# Mutating a minibinder against a DUF3846 domain

A loop tyrosine, with a glutamate two positions along, marks one end of this binding site. Elsewhere the site offers a hydrophobic patch and a pair of neighbouring glutamates. The target is the DUF3846 domain-containing protein of Rhizobium fredii, and the binder is a helical protein of 94 residues.

Target sequence: MRGKMTVLKADGSIEVHEILKHGRFEWLTEAIGGPYQIVPYFETFNGEPCIAFCHEEGKLLGLPTNVLANGLWTLFPNYDFLVGPVVIVQGDKAFMRGM

Starting binder: SEEKKREMAEEMIEVIEEIKEIIKKLEELAAKGDKEGQRLLARGLRYLSEAENKVKNSKEVEERLVKNQLLDLKFKRARLQRKYEKAKKKLEKQ

Predicted starting complex, target first:
Amino acid sequence: MRGKMTVLKADGSIEVHEILKHGRFEWLTEAIGGPYQIVPYFETFNGEPCIAFCHEEGKLLGLPTNVLANGLWTLFPNYDFLVGPVVIVQGDKAFMRGM
Amino acid sequence: SEEKKREMAEEMIEVIEEIKEIIKKLEELAAKGDKEGQRLLARGLRYLSEAENKVKNSKEVEERLVKNQLLDLKFKRARLQRKYEKAKKKLEKQ
Repeated sequence: MRGKMTVLKADGSIEVHEILKHGRFEWLTEAIGGPYQIVPYFETFNGEPCIAFCHEEGKLLGLPTNVLANGLWTLFPNYDFLVGPVVIVQGDKAFMRGM
Repeated sequence: SEEKKREMAEEMIEVIEEIKEIIKKLEELAAKGDKEGQRLLARGLRYLSEAENKVKNSKEVEERLVKNQLLDLKFKRARLQRKYEKAKKKLEKQ
């Protein structure tokens, strides 16, 4: 019914947050710790469609490798890896349309 | 399909033009010495450069990646616009 953000932290911890009507993009920015980008080929989570985000400059900032998120990121056809928090968004039409 | 990739690349060009308009506004904030405007201008210019390269290379990558790139660019444009509006309002209160 209401959308959710699943935050995969680099230390292996997981937080789940309900997406509220107001401030959703500010919450995403806070969870990521800065400007974010889409993780390509990260399109399902727990069998449901999703959009995943990570810090757009995480490697330049030296953020730690996210072992949990990398274990989920199996369809990317090129070599790459995820660093810092990864936020998985599900069930929110604005996010699914790129608002 | 190649037709869908072309349509998405054309849509990316439209988003690029929107980003260019935001950049013109950021140039105005930066010219007034606003530090957030200066940071956002640099970010917007980077987004523009990245997006132009992705449009150029769109025929060489699969449709799924072009779709992800278009969506990512839309988020970047929207976020840049929101940050500009916040910076402009903060400056106007001074």

All structures and outcomes here come from computation, and none is measured by experiment.

The binder's third helix runs from the target's Tyr41 and Glu43, across Ile38 and the hydrophobic patch, to Pro35, Tyr36 and Phe25. Its second helix faces the target's Glu56 and Glu57. Each design makes one mutation in the parent, the best binder up to that point.

## Design 1

Problem. Is the L65V design predicted to bind the target worse than the parent?

Solution. Yes, it is worse. The binder's Leu65, in the third helix, rests against the target's Tyr41, and so does valine. However, the binder's Glu62 stops packing against that ring, and its Asn68 and Arg79 lose hydrogen bonds to the target's Glu43 and Thr29. The shorter, β-branched valine may seat the helix less well.

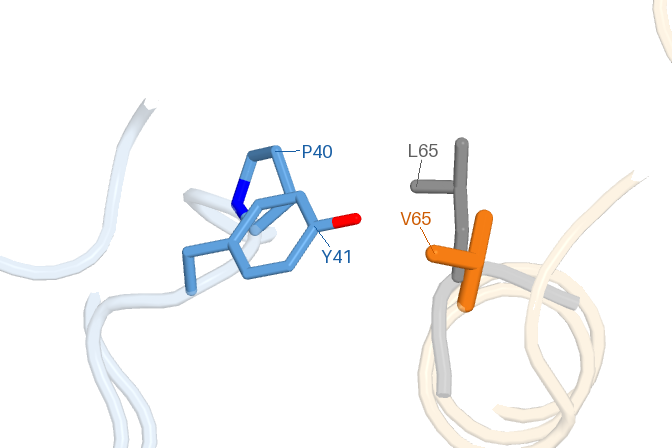
L65V beside the target's Pro40 and Tyr41, with the old side chain gray, the new one orange and target residues blue. Throughout, dashed lines are the polar contacts of just the one model drawn; the text follows the consensus of the predictions, so the two can differ.

## Design 2

Problem. What is the expected binding outcome of D72N relative to the parent?

Solution. Binding is likely to be greatly impaired. The binder's Asp72, in the third helix, lies against the target's Ile38 and hydrogen-bonds to its backbone. With asparagine, the binder cannot be placed reliably, so there are no new contacts to compare. The two residues are similar in size, which suggests that the charged carboxylate matters, perhaps as a stronger acceptor for a backbone NH.

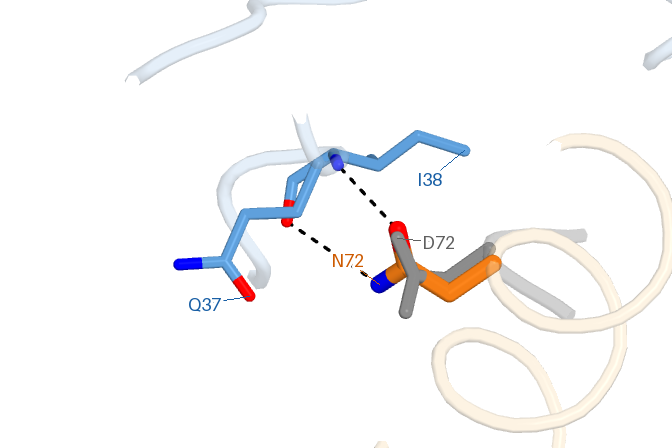
D72N with the target's Gln37 and Ile38.

## Design 3

Problem. Is R79K predicted to undermine what the parent already does well?

Solution. Yes, it undermines it severely. The binder's Arg79, farther along the third helix, lies across the target's Thr29, Pro35 and Tyr36 and hydrogen-bonds to Thr29. Lysine yields no trustworthy model of the complex. It keeps the charge but lacks the flat guanidinium group, so the shape of the side chain may count for more than its charge here.

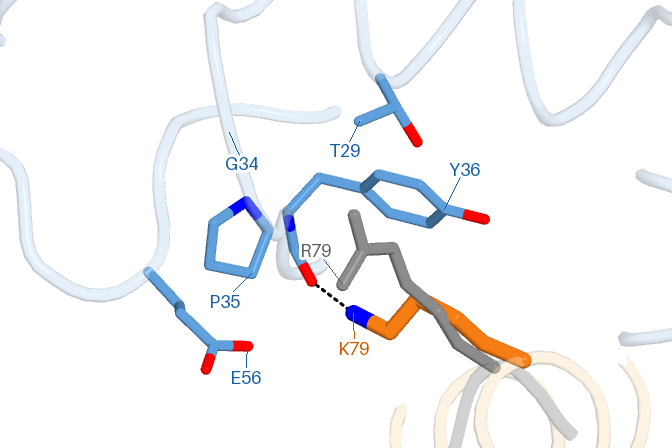
R79K with the target's Thr29, Gly34, Pro35, Tyr36 and Glu56.

## Design 4

Problem. With R64N swapped in, is the binder expected to hold the target any differently?

Solution. Yes, it loses some hold. The binder's Arg64, early in the third helix, leans on the target's Tyr41 and forms a salt bridge with Glu43. Asparagine still meets Tyr41 but offers Glu43 only a neutral hydrogen bond. Elsewhere, the binder's Arg79 trades its bond to the target's Thr29 for a bond to the Tyr36 backbone and a salt bridge with Glu56, which apparently does not compensate.

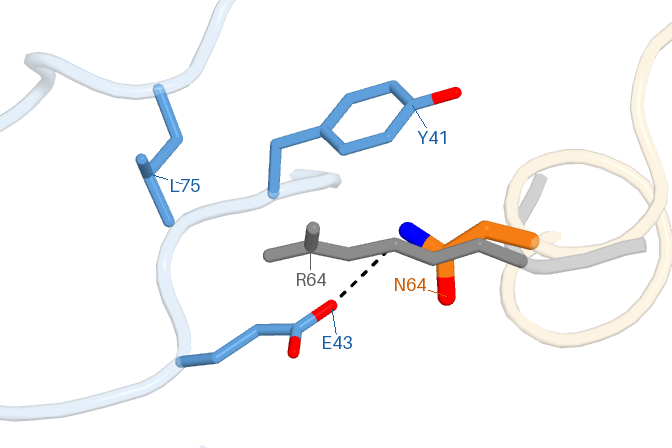
R64N with the target's Tyr41 and Glu43.

## Design 5

Problem. Does R79Y weaken or strengthen the binder's predicted grip?

Solution. It strengthens it. Tyr79 keeps arginine's contact with the target's Pro35 and Tyr36 but gives up Thr29, and the binder's Arg82 loses its hydrogen bond to the backbone of the target's Met99. The contacts alone therefore do not explain the gain. A rigid aromatic ring plausibly suits a proline and tyrosine surface better than a flexible charged chain does. R79Y is carried forward.

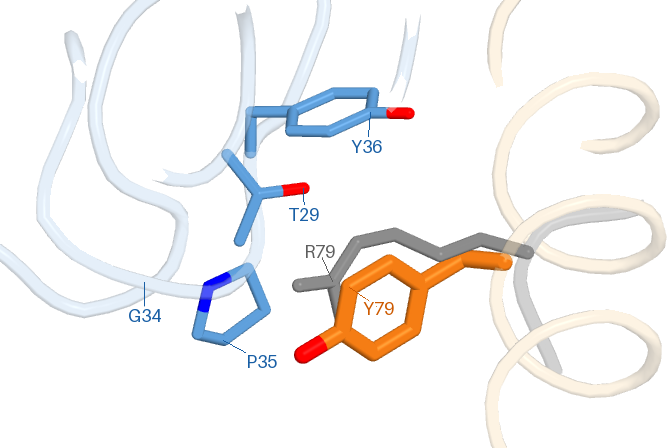
R79Y with the target's Thr29, Gly34, Pro35 and Tyr36.

## Design 6

Problem. Is R64K bad news for predicted binding?

Solution. Yes, binding suffers. Like the binder's Arg64, lysine touches the target's Tyr41 and pairs with Glu43, and it also lies against that glutamate. No lost contact accounts for the result. Arginine's broad, planar tip may simply fit better between an aromatic ring and a carboxylate.

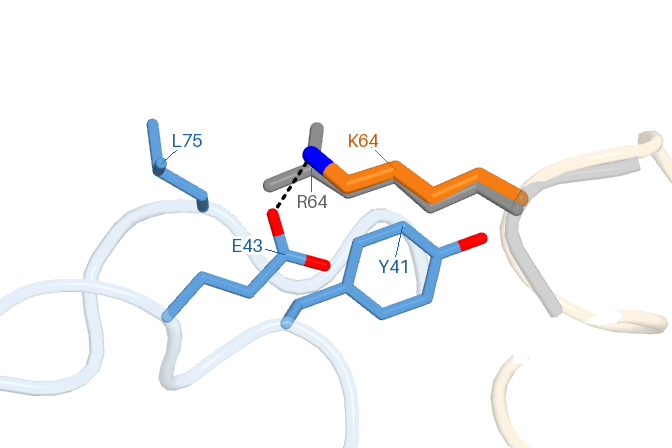
R64K with the target's Tyr41 and Glu43.

## Design 7

Problem. Is the R43K design predicted to bind worse than the parent?

Solution. Yes, it is worse. The binder's Arg43, in the second helix, both covers the target's Pro35 and forms a salt bridge with Glu56. Lysine keeps the bridge but leaves the proline. The binder's Phe75 and Ala78 gain contact with the target's Ile51 and Phe25, respectively, while its Arg82 loses a hydrogen bond to the target's Tyr36. Charge alone seems insufficient at position 43.

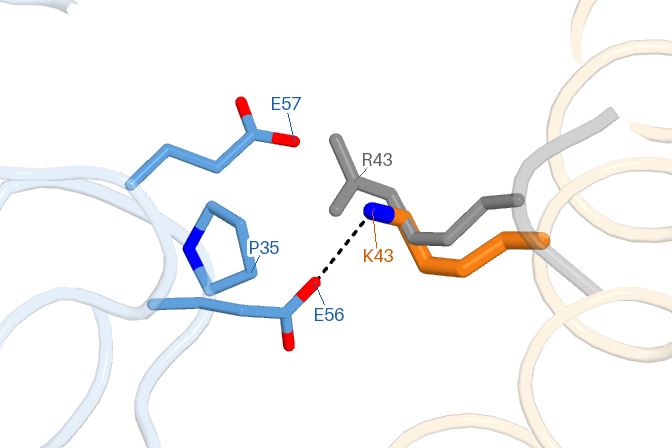
R43K with the target's Pro35, Glu56 and Glu57.

## Design 8

Problem. How is L71F expected to bind relative to the parent?

Solution. Binding is likely impaired. The binder's Leu71, in the third helix, nestles against the target's Ile38 and Ile51. Phenylalanine only grazes those residues, Met96 and Gly98, although the binder's Phe75 gains contact with the target's Met99. The bigger, stiffer side chain probably cannot settle where leucine does.

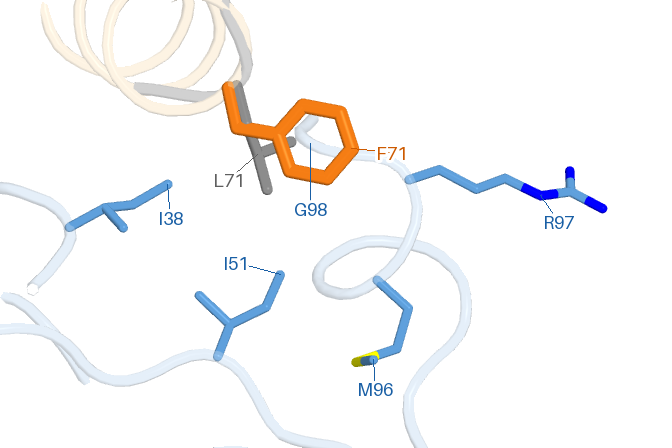
L71F with the target's Ile38, Ile51, Met96, Arg97 and Gly98.

## Design 9

Problem. Is R64E predicted to undermine the parent's binding?

Solution. Yes, it undermines it. Glutamate preserves the contact with the target's Tyr41, but the salt bridge to the target's Glu43 gives way to a close approach of like charges. Repulsion is a likely contributor. Since neutral asparagine and positive lysine also fall short, the loss of arginine itself probably matters too.

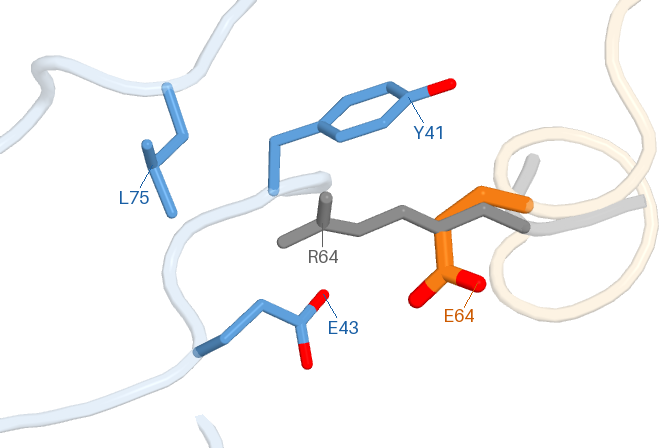
R64E with the target's Tyr41 and Glu43.

## Design 10

Problem. If R43Y is swapped in, does the modelled hold on the target change?

Solution. Yes, it weakens greatly. Tyr43 stays against the target's Pro35 and hydrogen-bonds to Glu57, but the salt bridge with Glu56 is gone. The binder's Lys74 and Arg82 lose their links to the target's Gly98 and Tyr36, while its Ala78 reaches Phe25 and Arg82 pairs with Glu26. Lysine at position 43 keeps the charge and tyrosine keeps the proline contact, so arginine probably wins by supplying both.

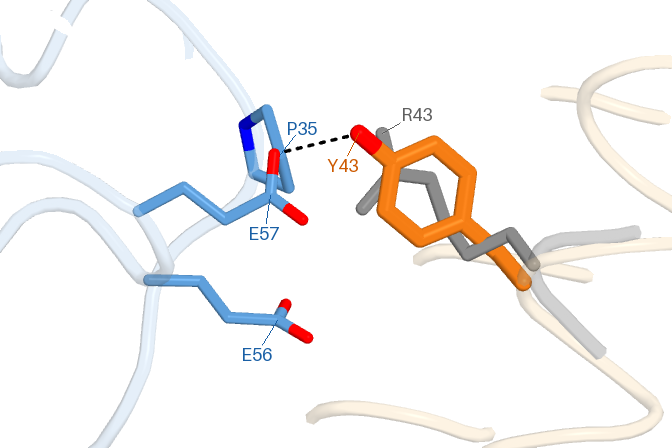
R43Y with the target's Pro35, Glu56 and Glu57.

## Design 11

Problem. Is K74R expected to weaken or strengthen the binder's grip?

Solution. It strengthens it. The binder's Lys74, in the third helix, touches Gly98 near the target's C-terminus. Arginine keeps this contact and adds a hydrogen bond to the backbone of the target's Arg97, plausibly through its longer reach and extra donors.

The surroundings shift as well. The binder's Phe75 gains contact with the target's Leu28 and bonds through its own backbone to Tyr36, and the binder's Ala78 meets Phe25. In exchange, the binder's Leu71 and Phe75 leave the target's Ile38, and Arg82 loses its bond to Tyr36. K74R joins R79Y in the parent.

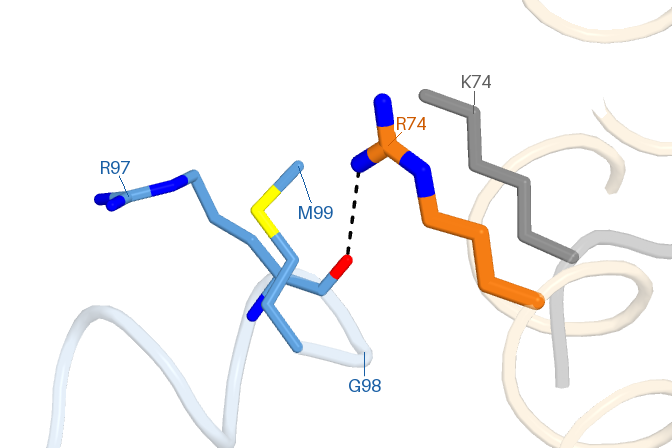
K74R with the target's Arg97, Gly98 and Met99.

## Design 12

Problem. Does L71R spell trouble for predicted binding?

Solution. Yes, binding suffers badly. In this parent, the binder's Leu71 rests against the target's Arg97. Arginine at position 71 instead hydrogen-bonds to the backbone of the target's Met96, and the binder's Arg74 loses both Arg97 and Gly98. The binder's Phe75 moves off the target's Phe25 toward Ile38, Ile51 and Met99. Together with L71F, this suggests that larger side chains fit poorly here, and a charge beside the hydrophobic patch may add to the cost.

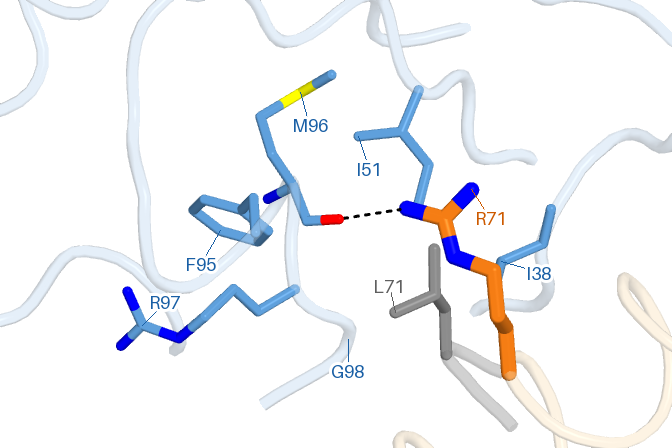
L71R with the target's Ile38, Ile51 and Phe95 through Gly98.

## Design 13

Problem. In the parent that now carries K74R, is R64K predicted to make binding worse?

Solution. Yes, it is worse. Arginine and lysine both lie against the target's Tyr41 and Glu43, and both form the salt bridge. The contacts again leave the difference unexplained, but the preference for arginine holds in both backgrounds.

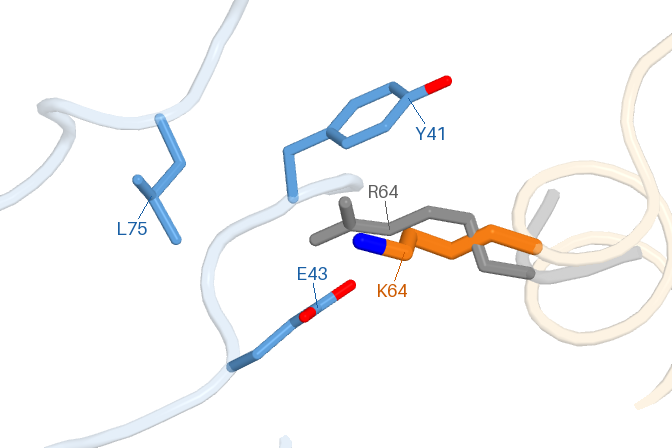
R64K with the target's Tyr41 and Glu43.

## Design 14

Problem. What binding outcome is expected for Y79V relative to the parent?

Solution. Binding is likely to be much impaired. The binder's Tyr79 now spreads over the target's Thr29, Gly34, Pro35 and Tyr36, whereas valine reaches only Tyr36. The binder's Arg43 also loses its salt bridges to the target's Glu56 and Glu57, and Arg74 loses its bond to Arg97, although Phe75 regains Ile38. A broad side chain at position 79 appears to steady the wider interface.

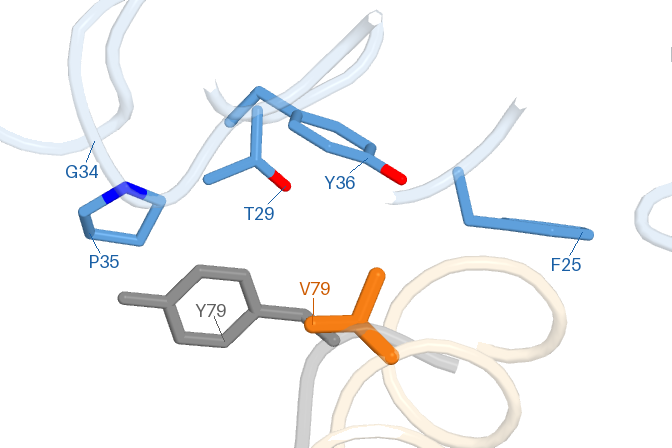
Y79V with the target's Phe25, Thr29, Gly34, Pro35 and Tyr36.

## Design 15

Problem. Is N68Y predicted to undermine what the parent does well?

Solution. No, it builds on it. In this parent, the binder's Asn68, in the third helix, touches only the target's Pro40. Tyrosine lies against both Pro40 and Tyr41 and hydrogen-bonds to the Tyr41 backbone and to Glu43. A ring tipped with a hydroxyl seems well matched to a loop offering both nonpolar surface and polar partners. The binder's Leu71 and Phe75 also pick up the target's Ile38 and Ile51, respectively. N68Y is carried forward.

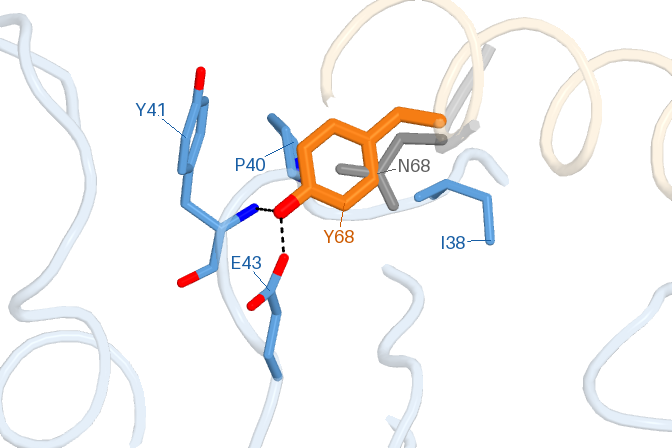
N68Y with the target's Ile38, Pro40, Tyr41 and Glu43.

## Design 16

Problem. With Y79W swapped in, is the binder expected to hold on any differently?

Solution. Not really; it holds about as before. Tryptophan covers the target's Thr29, Pro35 and Tyr36, just as the binder's Tyr79 does. Either aromatic side chain seems to provide enough flat surface, and the extra bulk brings no clear gain. Tyr79 stays.

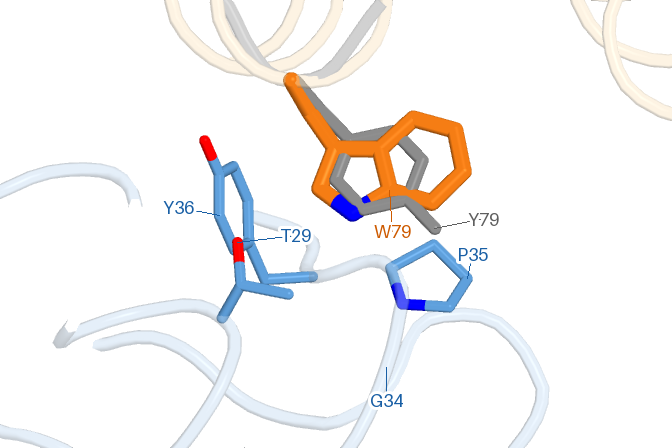
Y79W with the target's Thr29, Gly34, Pro35 and Tyr36.

## The resulting binder

The best design overall is Design 15, which combines R79Y, K74R and N68Y. It is predicted to bind far better than the starting binder, and its interface is modelled with confidence.

Final binder: SEEKKREMAEEMIEVIEEIKEIIKKLEELAAKGDKEGQRLLARGLRYLSEAENKVKNSKEVEERLVKYQLLDLRFKRAYLQRKYEKAKKKLEKQ

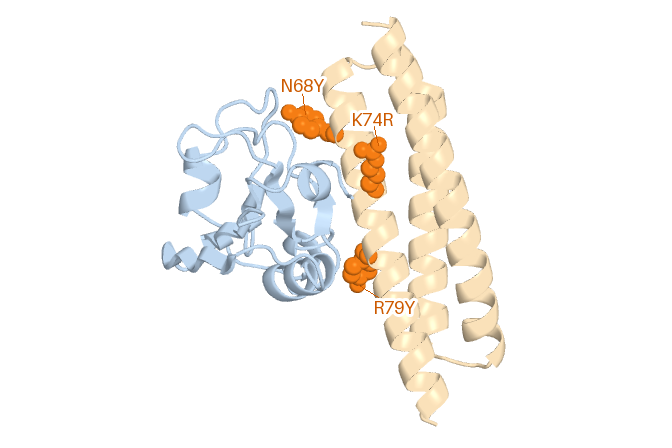
The final complex, with the target pale blue, the binder pale orange and the side chains that differ from the start as orange spheres.

## What the target wants

The predictions favor flat aromatic side chains over the target's prolines: tyrosine at binder position 68 for Pro40 and Tyr41, and tyrosine or tryptophan at 79 for Pro35 and Tyr36. Between them, the binder's Phe75 fills the hydrophobic patch that includes the target's Phe25, Leu28, Ile51, Phe53 and Phe95, though it is never mutated here. Leucine is favored at binder positions 65 and 71, and aspartate at 72 against the backbone of the target's Ile38.

Around this core, the predictions favor arginine at binder position 43 for the target's Pro35, Glu56 and Glu57, at 64 for Tyr41 and Glu43, and at 74 for the Arg97 backbone. The binder's Arg46, Tyr47, Glu62 and Arg82 add polar contacts whose importance is untested.

Lysine is predicted to be a poorer choice than arginine wherever the two are compared. The predictions also argue against valine at binder positions 65 and 79, asparagine or glutamate at 64, tyrosine at 43, larger side chains at 71, and replacing the carboxylate at 72 with an amide.